Interviewer: The target is a polymerase nucleotidyl transferase domain-containing protein from unclassified Candidatus Micrarchaeota, possibly a single domain of it: MVSEQDWKTARRFKAGLSKRITVAKLILFGSRARGEGTGDSDFDWIVVSPSFKGIEWHERALKKKVFDAWNAVAPADFICYTPNEFDDCSKRVSIVKKAL

The starting design is an 87-residue minibinder: MKKYELKLLRSFRVGKSSVSLYQIDDVYLLEFTDKNGKTKALYYSRSNPKRMYRKFDKIQEFFKENKNSLDPKDAIEYMILKEAKEV

Modelled complex:
Amino acid sequence: MVSEQDWKTARRFKAGLSKRITVAKLILFGSRARGEGTGDSDFDWIVVSPSFKGIEWHERALKKKVFDAWNAVAPADFICYTPNEFDDCSKRVSIVKKAL
Amino acid sequence: MKKYELKLLRSFRVGKSSVSLYQIDDVYLLEFTDKNGKTKALYYSRSNPKRMYRKFDKIQEFFKENKNSLDPKDAIEYMILKEAKEV
Repeated sequence: MVSEQDWKTARRFKAGLSKRITVAKLILFGSRARGEGTGDSDFDWIVVSPSFKGIEWHERALKKKVFDAWNAVAPADFICYTPNEFDDCSKRVSIVKKAL
Repeated sequence: MKKYELKLLRSFRVGKSSVSLYQIDDVYLLEFTDKNGKTKALYYSRSNPKRMYRKFDKIQEFFKENKNSLDPKDAIEYMILKEAKEV
């Protein structure tokens, strides 16, 4: 379960991102999403935005200044998907779940 | 207009796919490519290198233990998304 403090951090990050890109989805994963994070644990983020269209994978967070929206002390890691890429990922995950 | 120069730090193959760790300045990039060399996911981190090497090593160890027919990228995405929380 995500802690109340981590939800506050999440909402602040989403607001900061929205100043820079169109945020289709913002998704937390990893230890903080499981409620197992410590003060030093990473925030692991999936950022879904049409603003990444036409930008090479390695340039997305840099060109769209995703790091500038992150103001918390704890480290943050990002995966930056377009909506189509995320939809494809989600469909494959559903198929993989049924096969496992 | 800044050009970004990728510095390759580590890489391994998982079947026909690969996992690579790169650096641009103080930013670390963990890239997953498919059998055709296309990038399917890339993580950005602005953290100390020890954390990124540990993350890389855990992924590599996961695939040593899970030599199966599943595309490793699909397996990792499943593990990520099964616990994901939308904001």

Where do they meet?

Designer: The binder's fourth strand lies along the target strand containing Phe78 and Ile79, near target Trp57 and Phe67. Its first helix faces acidic target residues, its second helix covers the target's C-terminal helices, and its tail pairs with the target strand around Leu26. All structures and outcomes here are computed, with the interface scored on predicted models, and nothing is measured.

Interviewer: Each mutant is compared with the incumbent, the best binder so far. What about L42S/S45I?

Designer: Predicted affinity is lower. Binder Leu42 rests against target Trp57 and His58, which serine only grazes. In strand four, Ile45 replaces serine's hydrogen bond to target Asp77 with simple contact, a poor match for a carboxylate. Either mutation could be responsible.

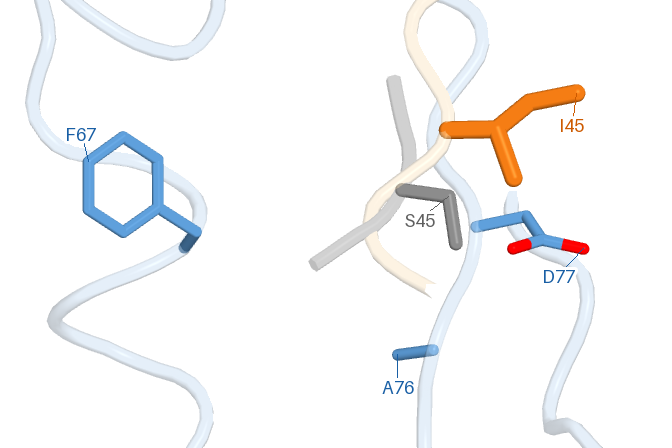
S45I beside target Phe67, Ala76 and Asp77, with the old side chain gray, the new one orange and target residues blue. Here and below, any dashes link polar atoms that lie close in one sampled model; the text follows the consensus of the predictions, so the two can differ.

Interviewer: And K40S/R46G/R51K?

Designer: This is superior by the score and becomes the incumbent. In the binder's first helix, Lys51 keeps the salt bridge to target Asp42, drops the one to Asp77 and reaches Pro75. Gly46 gives up most of arginine's contact with target Phe67, and Ser40 makes no lasting contact. Binder Tyr44 gains a hydrogen bond to target Asp44, so the strand may settle differently, but no mutation can be credited individually.

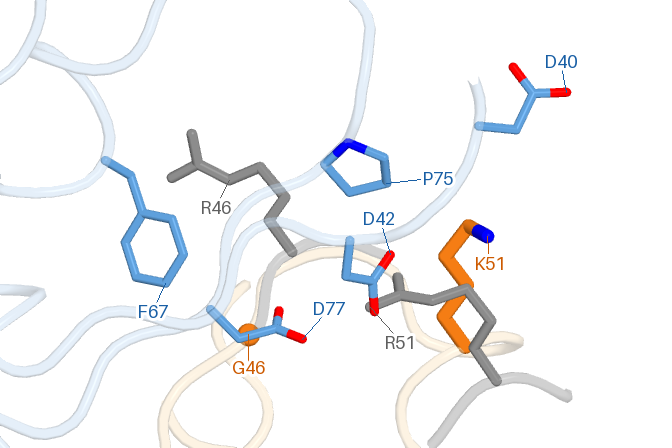
R51K and R46G with target Asp40, Asp42, Phe67, Pro75 and Asp77.

Interviewer: What does L29A/K73P do?

Designer: It is predicted to be tolerated, with no real change, so the incumbent stays. Ala29 in the binder's third strand loses target His58, while Pro73 removes a positive charge near target Arg92. These effects may cancel, or both may be minor.

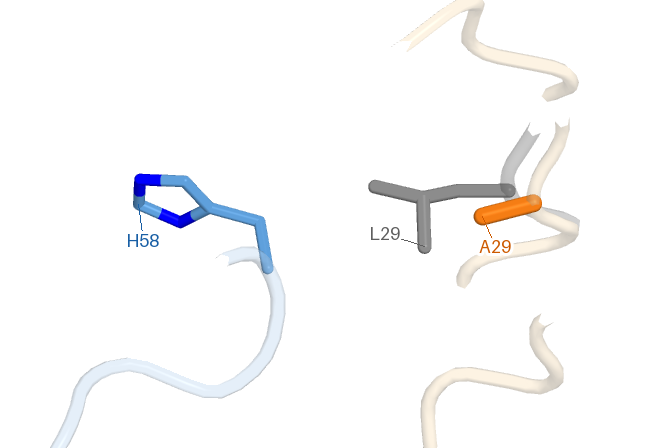
L29A beside target His58.

Interviewer: How about K73E/K85L?

Designer: Predicted affinity is far lower. Binder Glu73 could complement target Arg92 but hardly reaches it. In the tail, Lys85 contacts target Val2 and Ala33 and pairs its backbone with Leu28. Leu85 lies instead against target Phe86, Ser90 and Val93. That displacement of the tail is the likely cost.

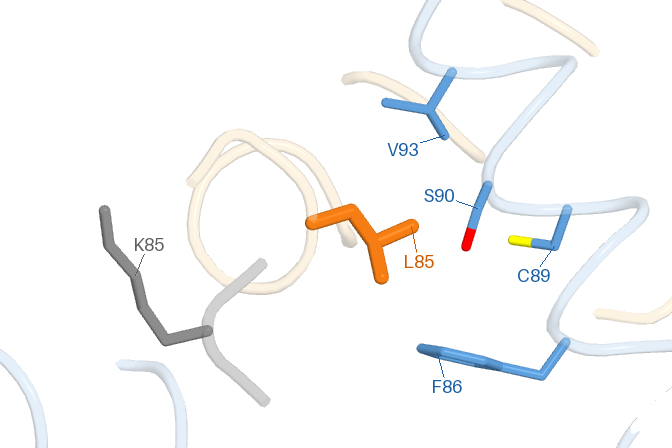
K85L with target Phe86, Cys89, Ser90 and Val93, the old binder overlaid on the new pose.

Interviewer: What happens with Y44I/D74T?

Designer: The pair is predicted to be advantageous and is carried forward. Binder Tyr44 touches target Phe29, Asp77, Phe78 and Ile79 and hydrogen-bonds to Asp44, whereas isoleucine keeps only Ile79. In the second helix, Thr74 brushes target Val96 where aspartate has no steady partner. Isoleucine generally suits strands, but the contacts don't explain the gain.

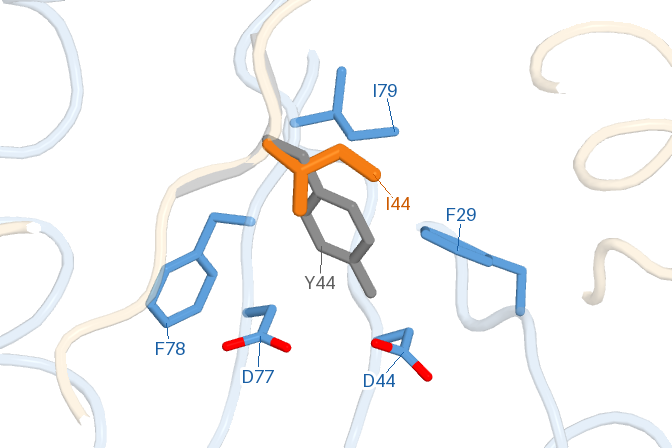
Y44I with target Phe29, Asp44, Asp77, Phe78 and Ile79.

Interviewer: And L42S on its own?

Designer: It is inferior by the score. This binder loop leucine now touches target Trp57 and Tyr81. Serine hydrogen-bonds to Tyr81 but loses Trp57, suggesting that nonpolar cover is worth more here than a polar bond.

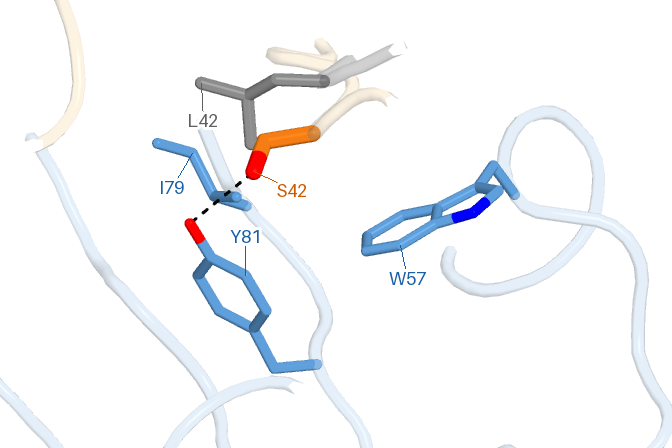
L42S with target Trp57, Ile79 and Tyr81.

Interviewer: Where does K73I/L81V/K85R land?

Designer: Predicted affinity falls. Binder Arg85 preserves lysine's contacts and backbone pairing, and Ile73 removes the like charge near target Arg92. Val81, however, reaches only target Val93, where leucine also meets Phe86 and Cys89. Underfilling that hydrophobic patch is the most plausible cause.

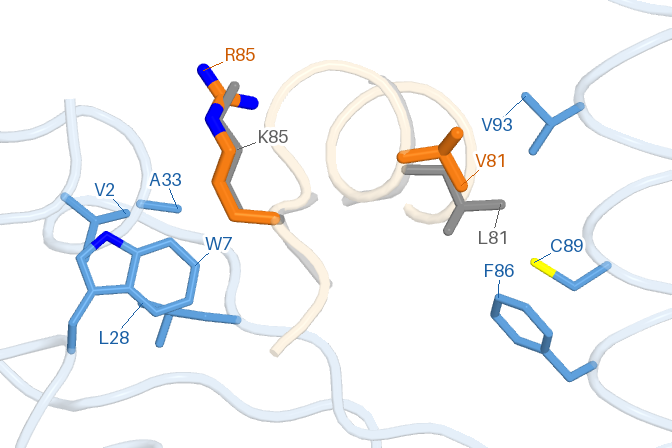
K85R and L81V with target Val2, Trp7, Leu28, Ala33, Phe86, Cys89 and Val93.

Interviewer: What of Y43H/E86Y?

Designer: It scores about level with the incumbent, which stays. Binder His43 retains target Trp57 but loses His58. In the tail, Tyr86 keeps target Ile27 while giving up glutamate's salt bridge to Lys25, so that bridge appears dispensable in this combination.

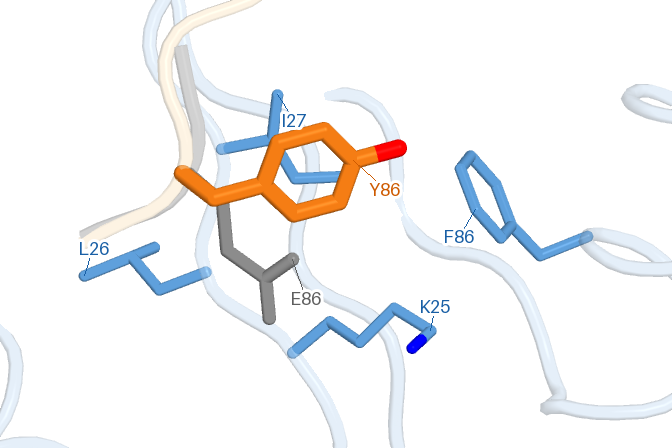
E86Y with target Lys25, Leu26, Ile27 and Phe86.

Interviewer: And I44A/E86R?

Designer: That is predicted to be severely damaging. Binder Ala44 is too short to hold much contact with target Ile79. Arg86 hydrogen-bonds to the backbone of target Ala24 but puts a positive charge beside Lys25. Lost packing and repulsion could both contribute.

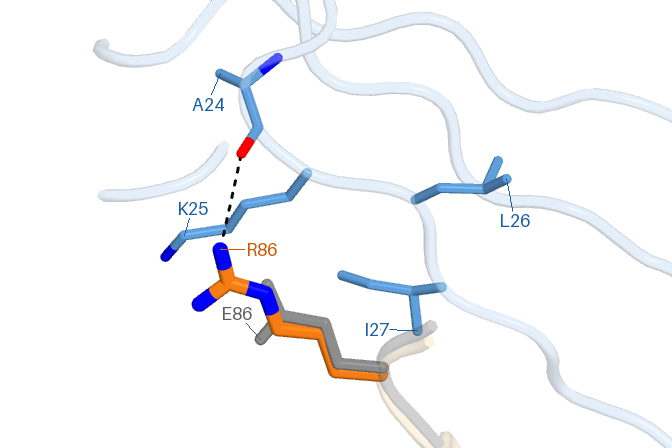
E86R with target Ala24, Lys25, Leu26 and Ile27.

Interviewer: What does E77P do?

Designer: It lowers predicted affinity sharply. Proline still touches target Cys89 but loses glutamate's salt bridge to Arg92. Lacking a backbone NH, it may also distort the binder's second helix: Ile80 loses target Ile46, and Leu81 loses target Cys89.

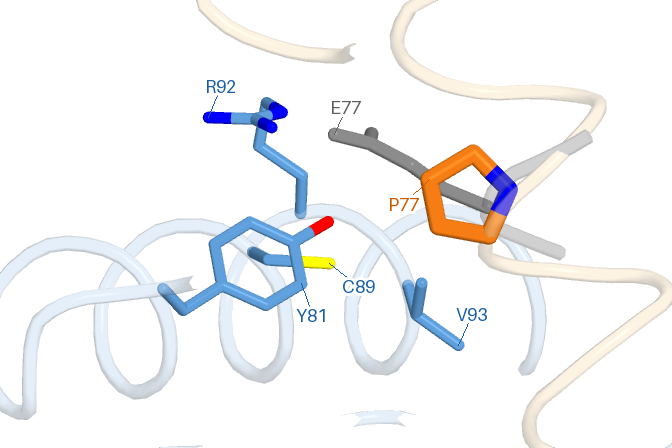
E77P with target Tyr81, Cys89, Arg92 and Val93.

Interviewer: How does G46M/V87Y compare?

Designer: It is far inferior by the score, although binder Met46 gains contacts with target Phe67, Trp70 and Phe78. The binder's terminal Val87 nestles among target Trp7, Ala10, Leu26 and Trp45, and its backbone hydrogen-bonds to Lys14. Tyrosine keeps the Leu26 backbone pairing but loses Trp45 and Lys14. The ring may be too large, though methionine could also disturb the strand.

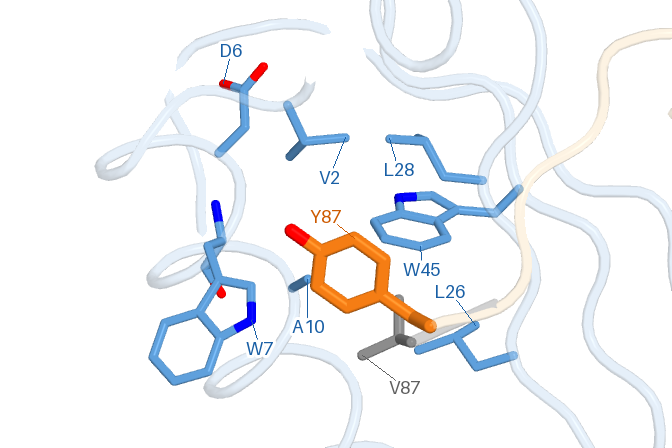
V87Y with target Val2, Asp6, Trp7, Ala10, Leu26, Leu28 and Trp45.

Interviewer: What about S45G?

Designer: Predicted affinity is lower. Binder Ser45 now faces target Phe67 and pairs its backbone with Phe78. Glycine keeps the pairing but loses Phe67, and its flexibility may loosen the strand.

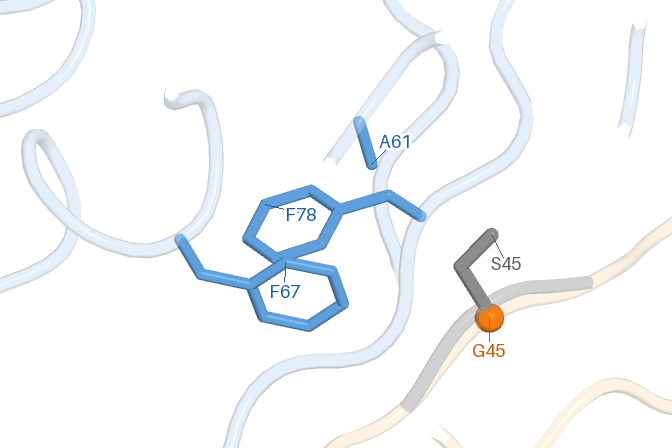
S45G with target Ala61, Phe67 and Phe78.

Interviewer: And A41P/S45I?

Designer: Predicted affinity is higher, making this the incumbent. Binder Ile45 keeps the backbone pairing and fills a hydrophobic patch of target Ala61, Leu62, Phe67 and Phe78, while Pro41, like alanine, only skims Trp57. In the earlier mutant, Ile45 faces target Asp77 and comes with L42S. Its new surroundings probably suit it better, though proline may help too.

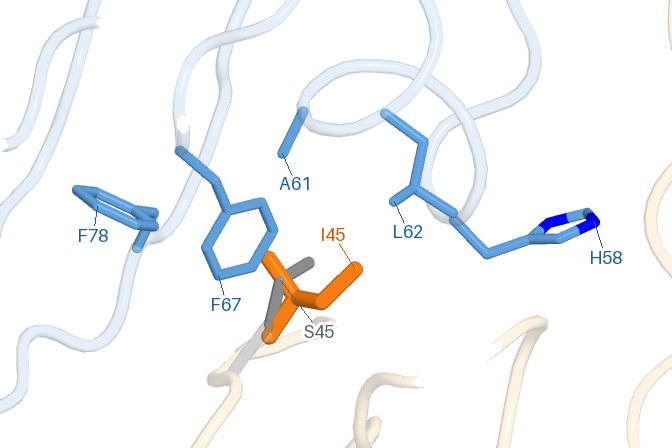
S45I with target His58, Ala61, Leu62, Phe67 and Phe78.

Interviewer: How does Y78W/E83F fare?

Designer: It is predicted to be damaging. On the binder's second helix, Trp78 keeps target Val96 and Leu100 but loses Lys97. Phe83 still touches target Arg34, but forfeits glutamate's salt bridge to it, the hydrogen bond to Gly30's backbone and contact with Phe29. Those losses seem the likelier cause.

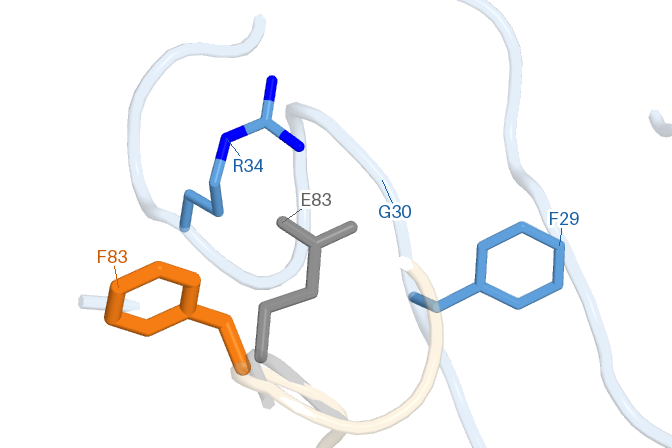
E83F with target Phe29, Gly30 and Arg34.

Interviewer: What about I45W/K55Y/V87M?

Designer: Predicted affinity drops steeply. Binder Trp45 keeps isoleucine's partners and adds target His58, yet may crowd the neighboring strands, which lose contacts. Tyr55 reduces lysine's salt bridges with target Asp44 and Asp77 to hydrogen bonds, and Met87 loses the backbone bond to target Lys14. The blame can't be divided among them.

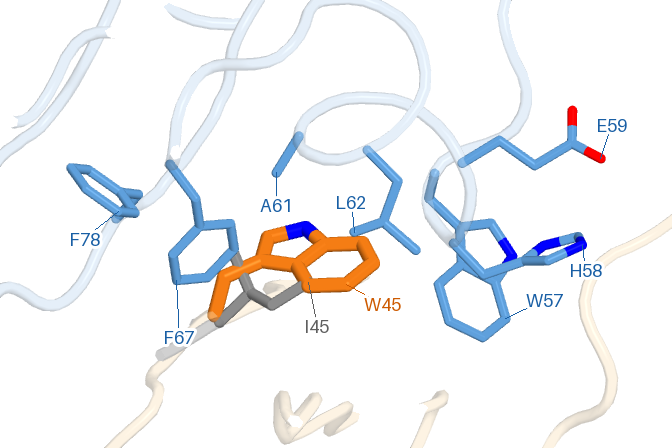
I45W with target Trp57, His58, Glu59, Ala61, Leu62, Phe67 and Phe78.

Interviewer: And Y43T?

Designer: It is superior by the score and takes over as incumbent. Binder Tyr43 leans on target Trp57 and His58, whereas threonine only brushes Trp57 and the target strand. Binder Pro41 now settles against target Trp57, Tyr81 and Glu85. The smaller, strand-friendly residue probably lets that loop come closer.

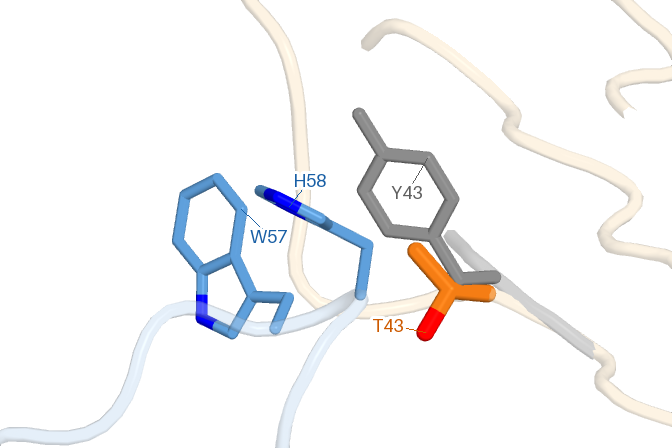
Y43T with target Trp57 and His58.

Interviewer: What comes of Y78R?

Designer: Predicted affinity is essentially unchanged, and tyrosine stays. Binder Arg78 keeps target Val96 and exchanges Lys97 and Leu100 for Val93. Its long aliphatic stem can apparently stand in for the ring.

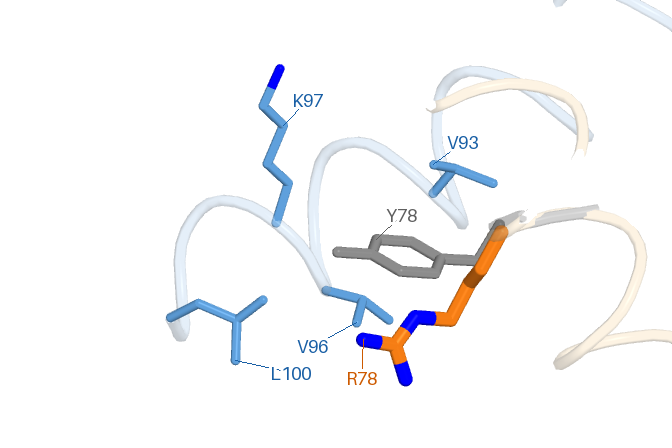
Y78R with target Val93, Val96, Lys97 and Leu100.

Interviewer: And S40N/P41T/N48D?

Designer: This is predicted to be very damaging. Binder Thr41 loses proline's contacts with target Tyr81 and Glu85 and only grazes Trp57, while Asn40 makes little contact. Binder Asp48 brings a negative charge near target Asp42. A loosened loop and repulsion are both plausible causes.

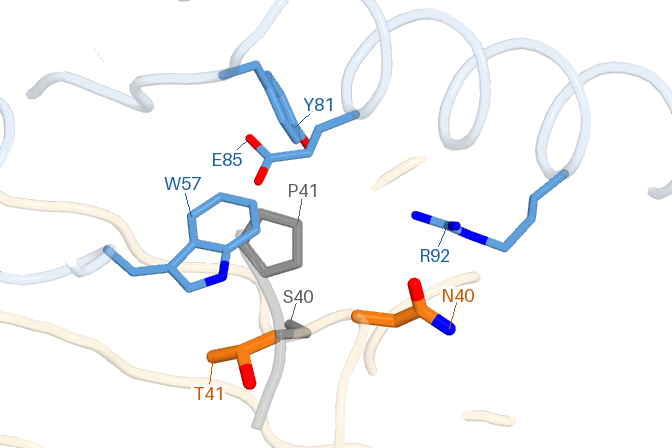
P41T and S40N with target Trp57, Tyr81, Glu85 and Arg92.

Interviewer: Which design is best overall?

Designer: The one carrying K40S/A41P/Y43T/Y44I/S45I/R46G/R51K/D74T. It is far superior to the start by the score, with a confidently predicted interface. Its sequence is: MKKYELKLLRSFRVGKSSVSLYQIDDVYLLEFTDKNGKTSPLTIIGSNPKKMYRKFDKIQEFFKENKNSLDPKTAIEYMILKEAKEV

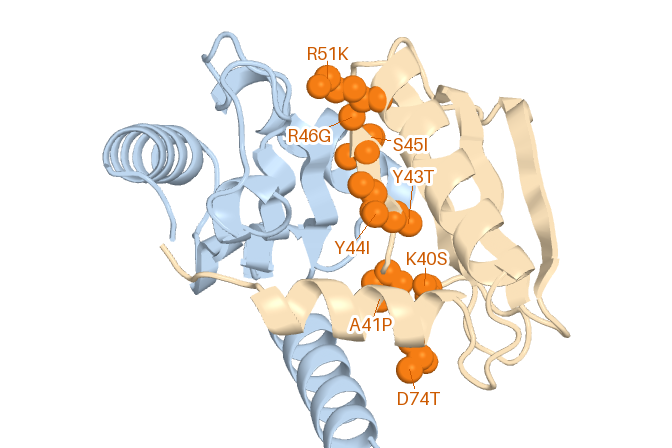
The final complex, with the target pale blue, the binder pale orange and the mutated side chains as orange spheres.

Interviewer: So what does this target want from a binder?

Designer: The predictions favor a binder strand paired with target Phe78 and built from compact, branched residues: Thr43, Ile44 against target Ile79, and Ile45 against target Leu62 and Phe67. Just before it, they favor Pro41 near target Trp57 and a nonpolar Leu42. On the second helix, binder Leu81 fills the patch at target Phe86 and Val93, while position 78 accepts tyrosine or arginine.

They also favor complementary charges: binder Lys51 and Lys55 facing target Asp42, Asp44 and Asp77, binder Glu77 facing target Arg92, and binder Glu83 facing target Arg34. The tail does best with its backbone paired to target Leu26 and Leu28, lysine at 85 and a small valine at 87.

The clearest things to avoid are serine at binder position 42, glycine at 45 and proline at 77. Evidence from combined mutations also argues against displacing the tail, enlarging positions 45 or 87, and placing like charges beside target Lys25 or Asp42.